Interviewer: The target is the DUF1643 domain-containing protein from the Bacteroidota/Chlorobiota group, and its sequence, which may be one domain of it, is: MELFDNNKYSGAEFSEDRKYRYKLWRIWDESKNKVQFIGLNPSSANETEPDNTLTRCINFAKSWGFGGMFMTNLFAYVSTDPKKLITSDEDLFKNNRVLLEVSVECEMTVFCWGCFKEAKLRAKDIIELFDEPFCIRKTKSGNPEHPLYLPGNLKPIRYKNNVNH
The starting design, an 84-residue minibinder, is: SDDDDREVTGNTLKAIAPLIVEVSELAAELGDPKYLQKFIDIVNDGFSNIANAKTIEEETEAASEMLIDLEDLMLDLYDELDAQ

Backbone model:
């Protein structure tokens, strides 16, 4: 175990008070492209410790042939309870910037924030920021499903269907 | 794999339990018998389909469908309550 928290293969960017996590990364093969996931909000994963969602996302990324991944979120506020999210315009502005910066470093952006009332308005804003986003699977209502509930053999699909071919 | 399906089913069932509580409370708050009946039907059909599954793959699919049905109903209930 390394004595330092961040390195180029494993790390996370938190606010100074650690109440917000803007991105988390894991790299296992530098020769391969990277994938961005956009979930609801960060839970317990940090610079070195995973959580269950991160573990499933890493396994998806590996099965799709990527060599690294970024975990990013609709909300940067760290909480295990999505009903207790705290946000400000300043935090959302910074989070939007990080979401876009990460997307430039990745071959693919994958929406996977699930079906939460709290996501409704914020998800609309994020969907508009991305031209060709992916997801793993969508609900009947169009919500990109959460990785915890998805079989590991699924492949990414386009989130936005283009009907004008 | 069977191990992946068991993990996914376990995660899904863990999410269903508190969702049942939340949806039942929303349906009671709304007070419209149509939504309470939808909730009852989803729960009865969901657990019946899980119990009748013959493979772990079928069980995973049944649990996933139940979760989706509860989530859709939950969002519908929030919309109805907001419209009051």
């Amino acid at each position: 175990m390394e004595l330092f928290d961040n390195n180029k293969y494993s790390g996370a960017e938190f606010s100074e008070d650690r109440k917000y996590r803007y991105k988390l990364w894991r790299i296992w093969d530098e020769s391969k492209n990277k994938v961005q996931f956009i979930g609801l909000n960060p839970s317990s994963a940090n610079e070195t410790e995973p959580d269950n969602t991160l573990t499933r996302c890493i396994n998806f990324a590996k099965s799709w042939g990527f060599g690294g991944m970024f975990m990013t979120n609709l909300f940067a506020y760290v909480s295990t309870d999505p009903k207790k999210l705290i946000t400000s315009d300043e935090d959302l502005f910074k989070n939007n910037r990080v979401l876009l910066e990460v997307s430039v470093e990745c071959e693919m952006t994958v929406f996977c924030w699930g079906c939460f009332k709290e996501a409704k308005l914020r998800a609309k804003d994020i969907i508009e920021l991305f031209d060709e986003p992916f997801c793993i699977r969508k609900t009947k209502s169009g919500n990109p499903e959460h990785p915890l509930y998805l079989p590991g053999n699924l492949k990414p699909i386009r989130y936005k269907n283009n009907v004008n071919h | 794999s069977d191990d992946d399906d068991r993990e996914v089913t376990g995660n899904t069932l863990k999410a269903i339990a508190p969702l049942i509580v939340e949806v039942s409370e929303l349906a009671a708050e709304l007070g419209d018998p149509k939504y309470l009946q939808k909730f009852i039907d989803i729960v009865n059909d969901g657990f019946s389909n899980i119990a009748n599954a013959k493979t772990i793959e079928e069980e995973t699919e049944a649990a996933s469908e139940m979760l989706i049905d509860l989530e859709d109903l939950m969002l519908d209930l929030y919309d109805e309550l907001d419209a009051q």
The structures and the binding outcomes here are all computed from predicted interfaces; nothing has been measured in a laboratory. The first design carries T12I/T60W/S64Y, with one edit on helix 1 and two on helix 3. How does it compare with the start?

Designer: It is predicted to bind more tightly, so all three edits carry forward into the working design. Thr12 only grazes the target's Tyr149, while Ile12 packs against it. Thr60 has no steady contact; Trp60 packs on Pro151, and its side chain hydrogen-bonds to the backbone of Tyr149. Ser64 gives up a hydrogen bond to the target's Arg137, and Tyr64 packs on Glu145 and Leu150 instead. The likely reason is the added nonpolar and aromatic surface, though the three edits can't be credited separately.

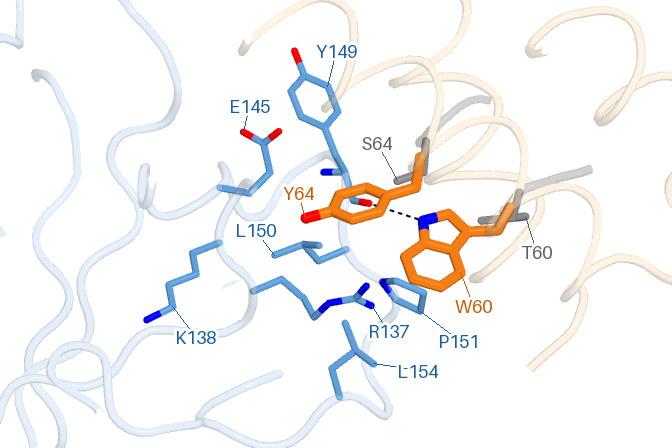
S64Y and T60W in close-up, with old side chains gray, new ones orange and target residues, including Arg137, Glu145, Tyr149, Leu150 and Pro151, blue. Only one of the repeated predictions is pictured each time, with dashes for its possible hydrogen bonds; the text goes by what most predictions agree on, which may be fewer bonds.

Interviewer: Next is V8I/A15S/Y78L, made on that working design. What happens?

Designer: Computed binding goes down by a large margin, and the working design stays as it was. Ile8 still packs on Tyr149 but loses Leu150 and Pro151. Ser15 loses the contact Ala15 makes with Tyr149, whereas Leu78 stays against Lys117, as Tyr78 does. The damage reaches further along helix 1: binder Asp4 loses its salt bridge with Arg56 and its hydrogen bond to the backbone of Gly152, and Asn11 loses its bond to the backbone of Leu148. Those lost polar contacts probably outweigh a new salt bridge from Glu22 to Lys117.

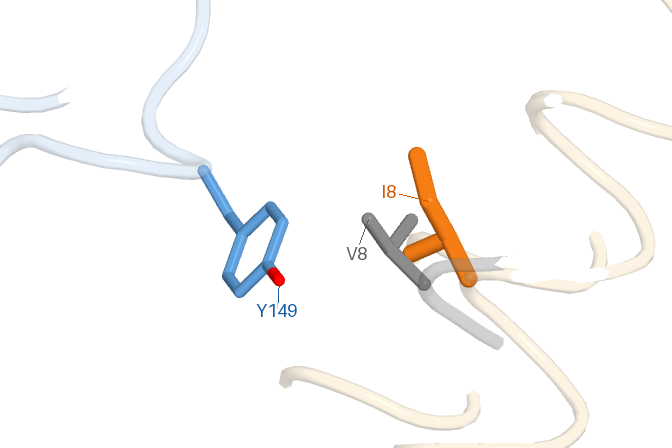
V8I in close-up beside the target's Tyr149, with the old binder laid onto the new pose.

Interviewer: How about D5E/A15I, both on helix 1?

Designer: This one is far inferior by the score, so neither edit is kept. The model gives no trustworthy placement for the variant, which leaves no new contacts to read. In the working design, Asp5 just grazes Pro151 and Ala15 packs on Tyr149. Isoleucine is much bulkier than alanine, so crowding at position 15 is a plausible cause, but the pair was tested together.

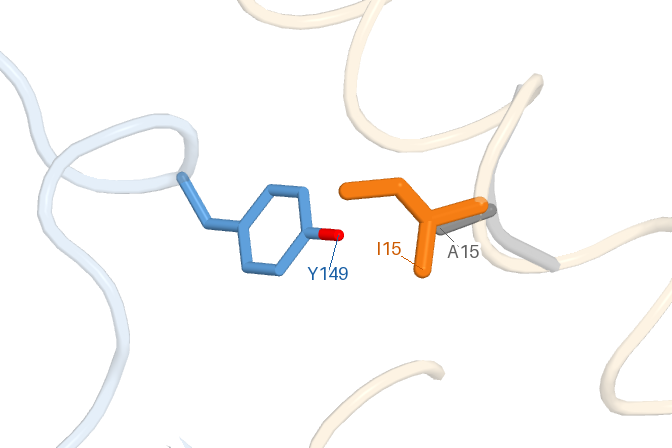
A15I in close-up beside the target's Tyr149, with the variant laid onto the earlier design's pose.

Interviewer: D4H/Y78E changes one residue near each end of the binder. Where does it land?

Designer: It is predicted to bind far more weakly, and the working design is unchanged. Again the variant's pose can't be relied on. Asp4 normally forms a salt bridge with Arg56 and hydrogen-bonds to the backbone of Gly152, while Tyr78 packs on Lys117. Histidine lacks aspartate's negative charge, so a weakened pairing with Arg56 is a reasonable inference. The share due to Y78E is unknown.

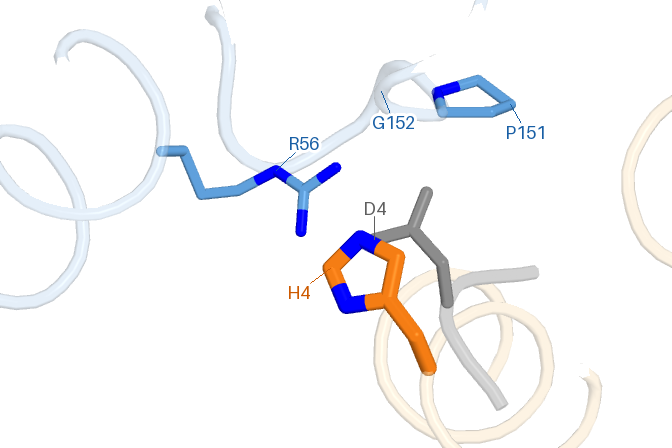
D4H in close-up near the target's Arg56, Pro151 and Gly152, with the variant laid onto the earlier design's pose.

Interviewer: What does E65M/E71G do on helix 3?

Designer: Computed binding drops steeply, and both edits are set aside. Glu65 holds a salt bridge with the target's Lys140, which an uncharged methionine can't make. Glu71 is a mixed case: it packs on Cys115 but sits close to Glu145, which has the same charge. With no dependable pose for the variant, the loss of charge at 65 is only a likely contributor, and the effect of glycine at 71 can't be separated out.

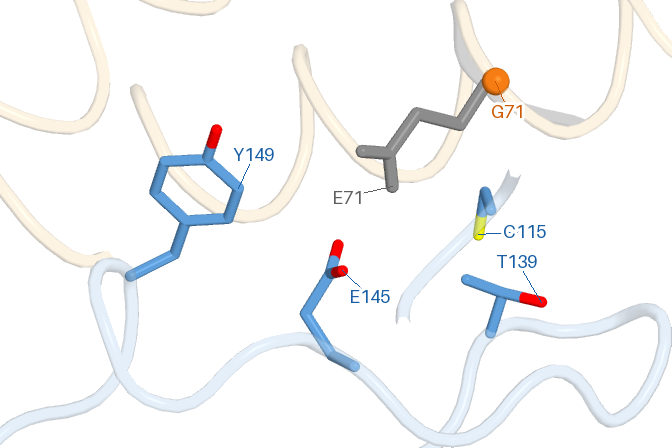
E71G in close-up near the target's Cys115, Thr139, Glu145 and Tyr149, with the variant laid onto the earlier design's pose.

Interviewer: Now N11F/Y64R/M74K. Does this design do better or worse?

Designer: Worse, by a plain margin, so the working design stands. The new contacts look attractive: Phe11 packs on the target's Asn52, Arg56, Leu148 and Tyr149, and Arg64 forms a salt bridge with Glu145. Lys74 makes only slight contact, much like Met74. But Asn11's hydrogen bond to the backbone of Leu148 is gone, Tyr64's packing on Leu150 is gone, and Asp72 loses hydrogen bonds to Thr139 and the backbone of Lys140. My inference is that the added contacts don't repay the lost hydrogen bonds.

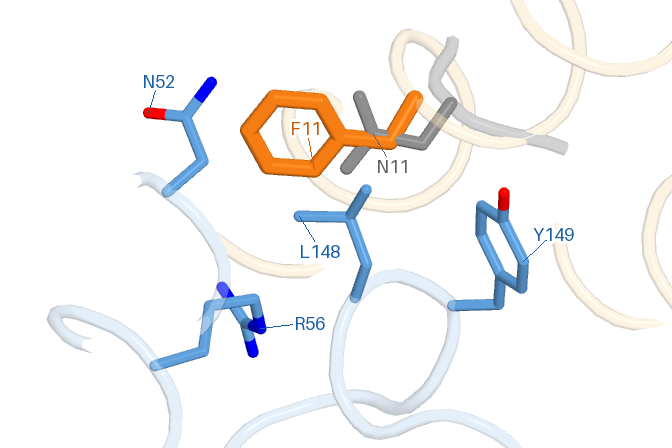
N11F in close-up with the target's Asn52, Arg56, Leu148 and Tyr149.

Interviewer: And D69V/D72N, which removes two negative charges from helix 3?

Designer: The result is far inferior by the score, and the working design keeps both aspartates. Asp69 forms a salt bridge with Lys140. Asp72 hydrogen-bonds to Thr139 and Ser141 and to the backbone of Lys140 and Ser141. The variant has no reliable pose, but valine can't replace a charge opposite a lysine, which probably hurts. Whether D72N does harm by itself is not shown.

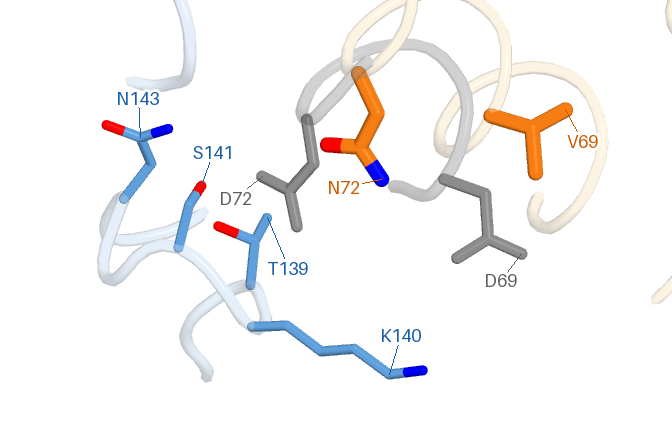
D72N and D69V in close-up near the target's Thr139, Lys140, Ser141 and Asn143.

Interviewer: What of Y78T/D79E, further along the same helix?

Designer: It is predicted to bind much more weakly, and neither edit is adopted. Tyr78 packs on Lys117, and Asp79 pairs with Lys120. Glutamate keeps the negative charge, while threonine gives up the large aromatic ring, so the loss at 78 is the likelier culprit. That remains a guess, because the variant's placement is uncertain.

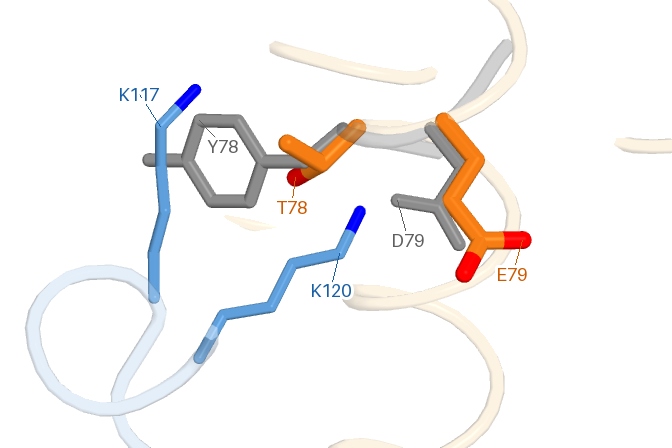
Y78T and D79E in close-up near the target's Lys117 and Lys120, with the variant laid onto the earlier design's pose.

Interviewer: The design after that is A17P/I68Q. How does it fare?

Designer: Computed binding goes up, and both edits join the working design. Position 17 has no steady target contact before or after. At 68, isoleucine packs on Thr139; glutamine packs on Lys140 and its side chain hydrogen-bonds to that residue's backbone. Tyr64 also gains a hydrogen bond to Glu145, and Tyr78 one to Lys83, though Asp72 loses its bonds to Thr139 and the backbone of Lys140. A polar side chain probably suits this polar stretch better, but the contacts can't say what A17P adds.

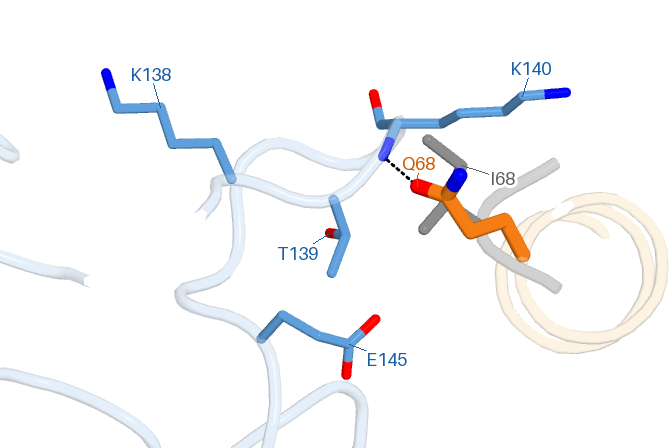
I68Q in close-up near the target's Lys138, Thr139, Lys140 and Glu145.

Interviewer: E22D/E65D shortens two acidic side chains. What is the effect?

Designer: The design is predicted to bind more weakly, so both glutamates stay. Asp22 keeps the salt bridge with Lys83, but Asp65 loses the one Glu65 makes with Lys140. Aspartate carries the same charge on a shorter side chain, so reach is the probable problem at 65. Tyr78's hydrogen bond to Lys83 disappears too.

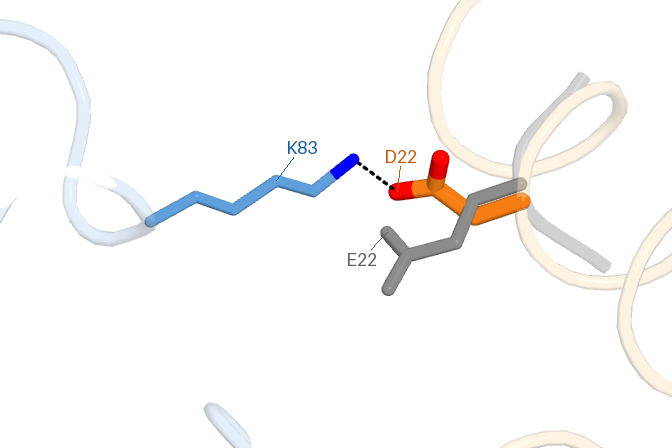
E22D in close-up beside the target's Lys83.

Interviewer: Then A27V/M74R?

Designer: There is essentially no change by the score, and the working design is kept. Position 27 touches nothing on the target either way. Arg74 hydrogen-bonds to the backbone of Cys115, where Met74 makes only slight contact, yet Tyr78 loses its bond to Lys83. Gains and losses may roughly cancel.

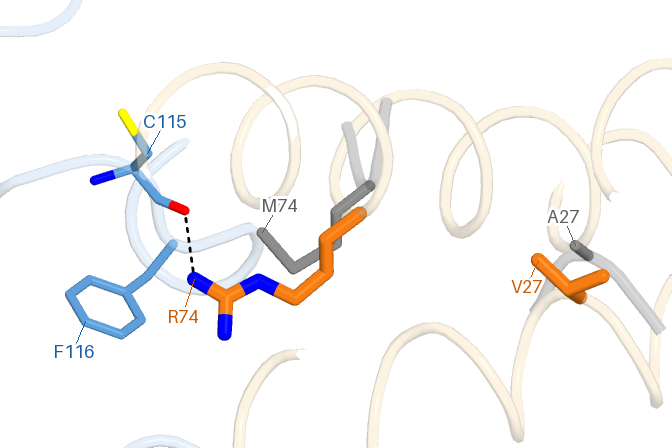
M74R and A27V in close-up, with the target's Cys115 and Phe116.

Interviewer: What about I12W/Y64R/E65D, which revisits three helix positions?

Designer: Computed binding falls sharply, and none of the three is carried forward. Ile12 packs on Tyr149; Tyr64 packs on Glu145, Tyr149 and Leu150 and hydrogen-bonds to Glu145; Glu65 pairs with Lys140. No dependable pose shows what replaces them. Arginine at 64 gives up an aromatic ring among these contacts, a likely cost, but the blame can't be divided.

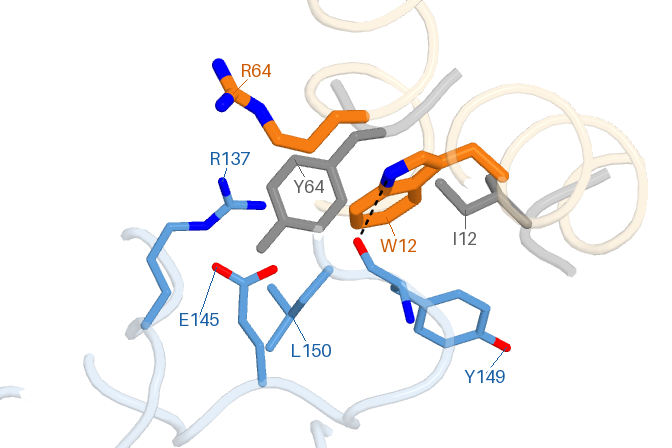
Y64R and I12W in close-up near the target's Arg137, Glu145, Tyr149 and Leu150.

Interviewer: A51S/N52K moves to helix 2. Does that matter?

Designer: Hardly: the score is about level, and the working design stays put. Neither binder position has a steady target contact before or after the edits, which fits the flat result.

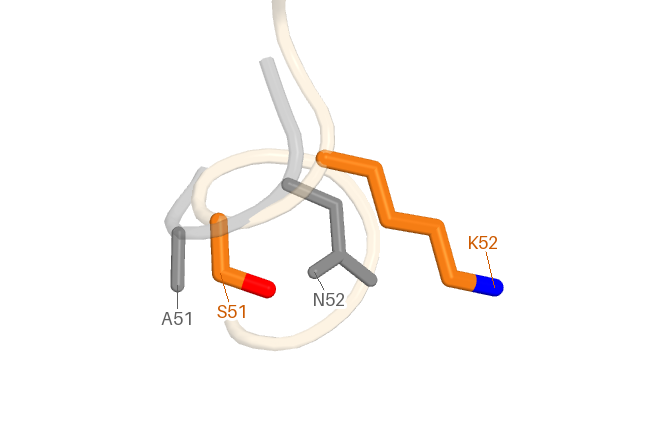
A51S and N52K in close-up, with no target residue close enough to be drawn.

Interviewer: And D5L/W60Y?

Designer: This design is superior by the score, and both edits are carried forward. Asp5 merely grazes Pro151, whereas Leu5 packs on it. Tyr60 keeps Trp60's packing on Pro151 and its hydrogen bond to the backbone of Tyr149, and adds one to Arg137. Nonpolar leucine against proline is a sensible match, though the two edits share the credit.

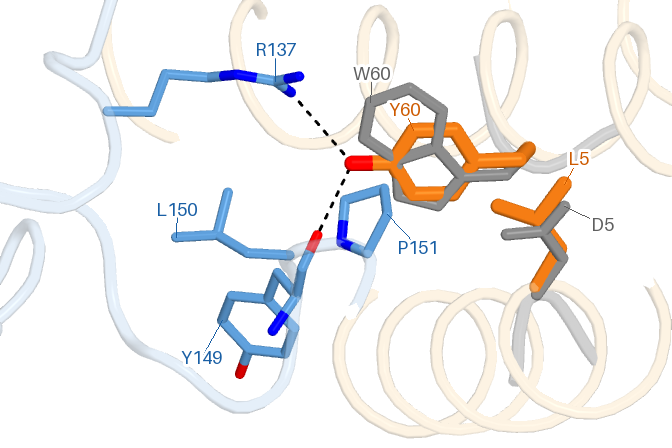
W60Y and D5L in close-up with the target's Arg137, Tyr149, Leu150 and Pro151.

Interviewer: How does E22K/Y60L/L75V compare with that?

Designer: It is predicted to bind far more weakly, so all three edits are dropped. Glu22 pairs with Lys83, and a lysine there would put two positive charges near each other, a probable penalty. Tyr60 has its packing and two hydrogen bonds at stake, and leucine's side chain can't hydrogen-bond. Leu75 has only light contacts. The pose is unreliable, so the split is unknown.

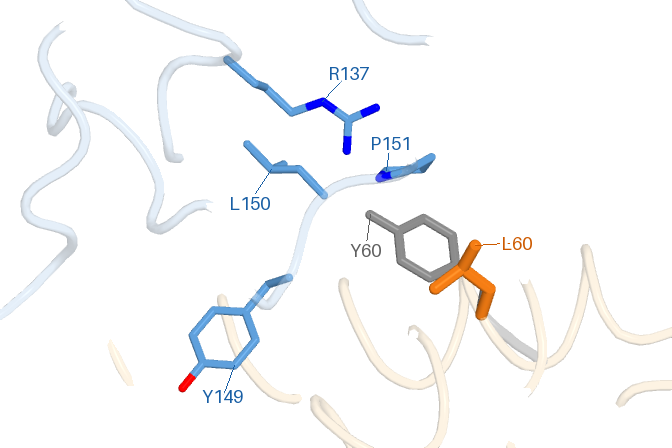
Y60L in close-up near the target's Arg137, Tyr149, Leu150 and Pro151, with the variant laid onto the earlier design's pose.

Interviewer: Which design finishes best?

Designer: The one with D5L/T12I/A17P/T60Y/S64Y/I68Q relative to the start, which is predicted to bind far more tightly than the starting design. Its sequence is: SDDDLREVTGNILKAIPPLIVEVSELAAELGDPKYLQKFIDIVNDGFSNIANAKTIEEEYEAAYEMLQDLEDLMLDLYDELDAQ

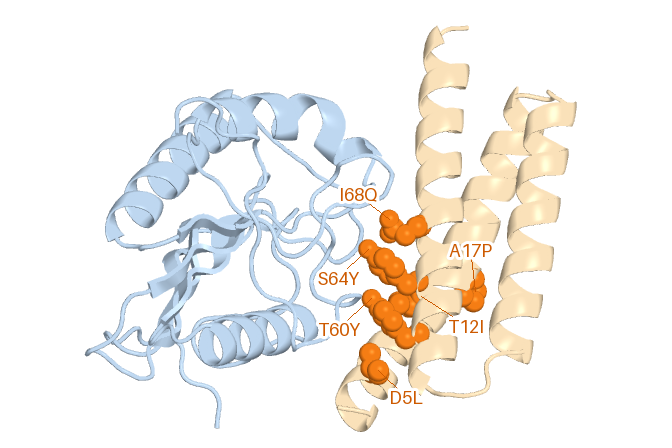
The whole final complex, with the target pale blue, the binder pale orange and the side chains that differ from the start shown as orange spheres.

Interviewer: So what does this target want from a binder?

Designer: The predictions favor two helices with different jobs. On helix 1, positions 5, 8, 12 and 15 want nonpolar side chains near Tyr149, Leu150 and Pro151, with 15 kept small: both serine and isoleucine there came in designs that scored far worse. Asn11 is best kept for its bond to the backbone of Leu148.

Acids belong opposite the target's basic residues: Asp4 and Glu7 at Arg56, Glu22 at Lys83, Glu65 and Asp69 at Lys140, and Asp79 at Lys120. Length seems to matter at 65, where aspartate loses the contact.

On helix 3, tyrosine suits 60 and 64, combining packing with hydrogen bonds, and glutamine suits 68. Tyr78 is worth keeping, since leucine, glutamate and threonine all appeared in much weaker designs, though never alone. The things to avoid are removing or reversing those acidic charges, and trading established hydrogen bonds for extra bulk. Edits away from the interface, as on helix 2, promise little.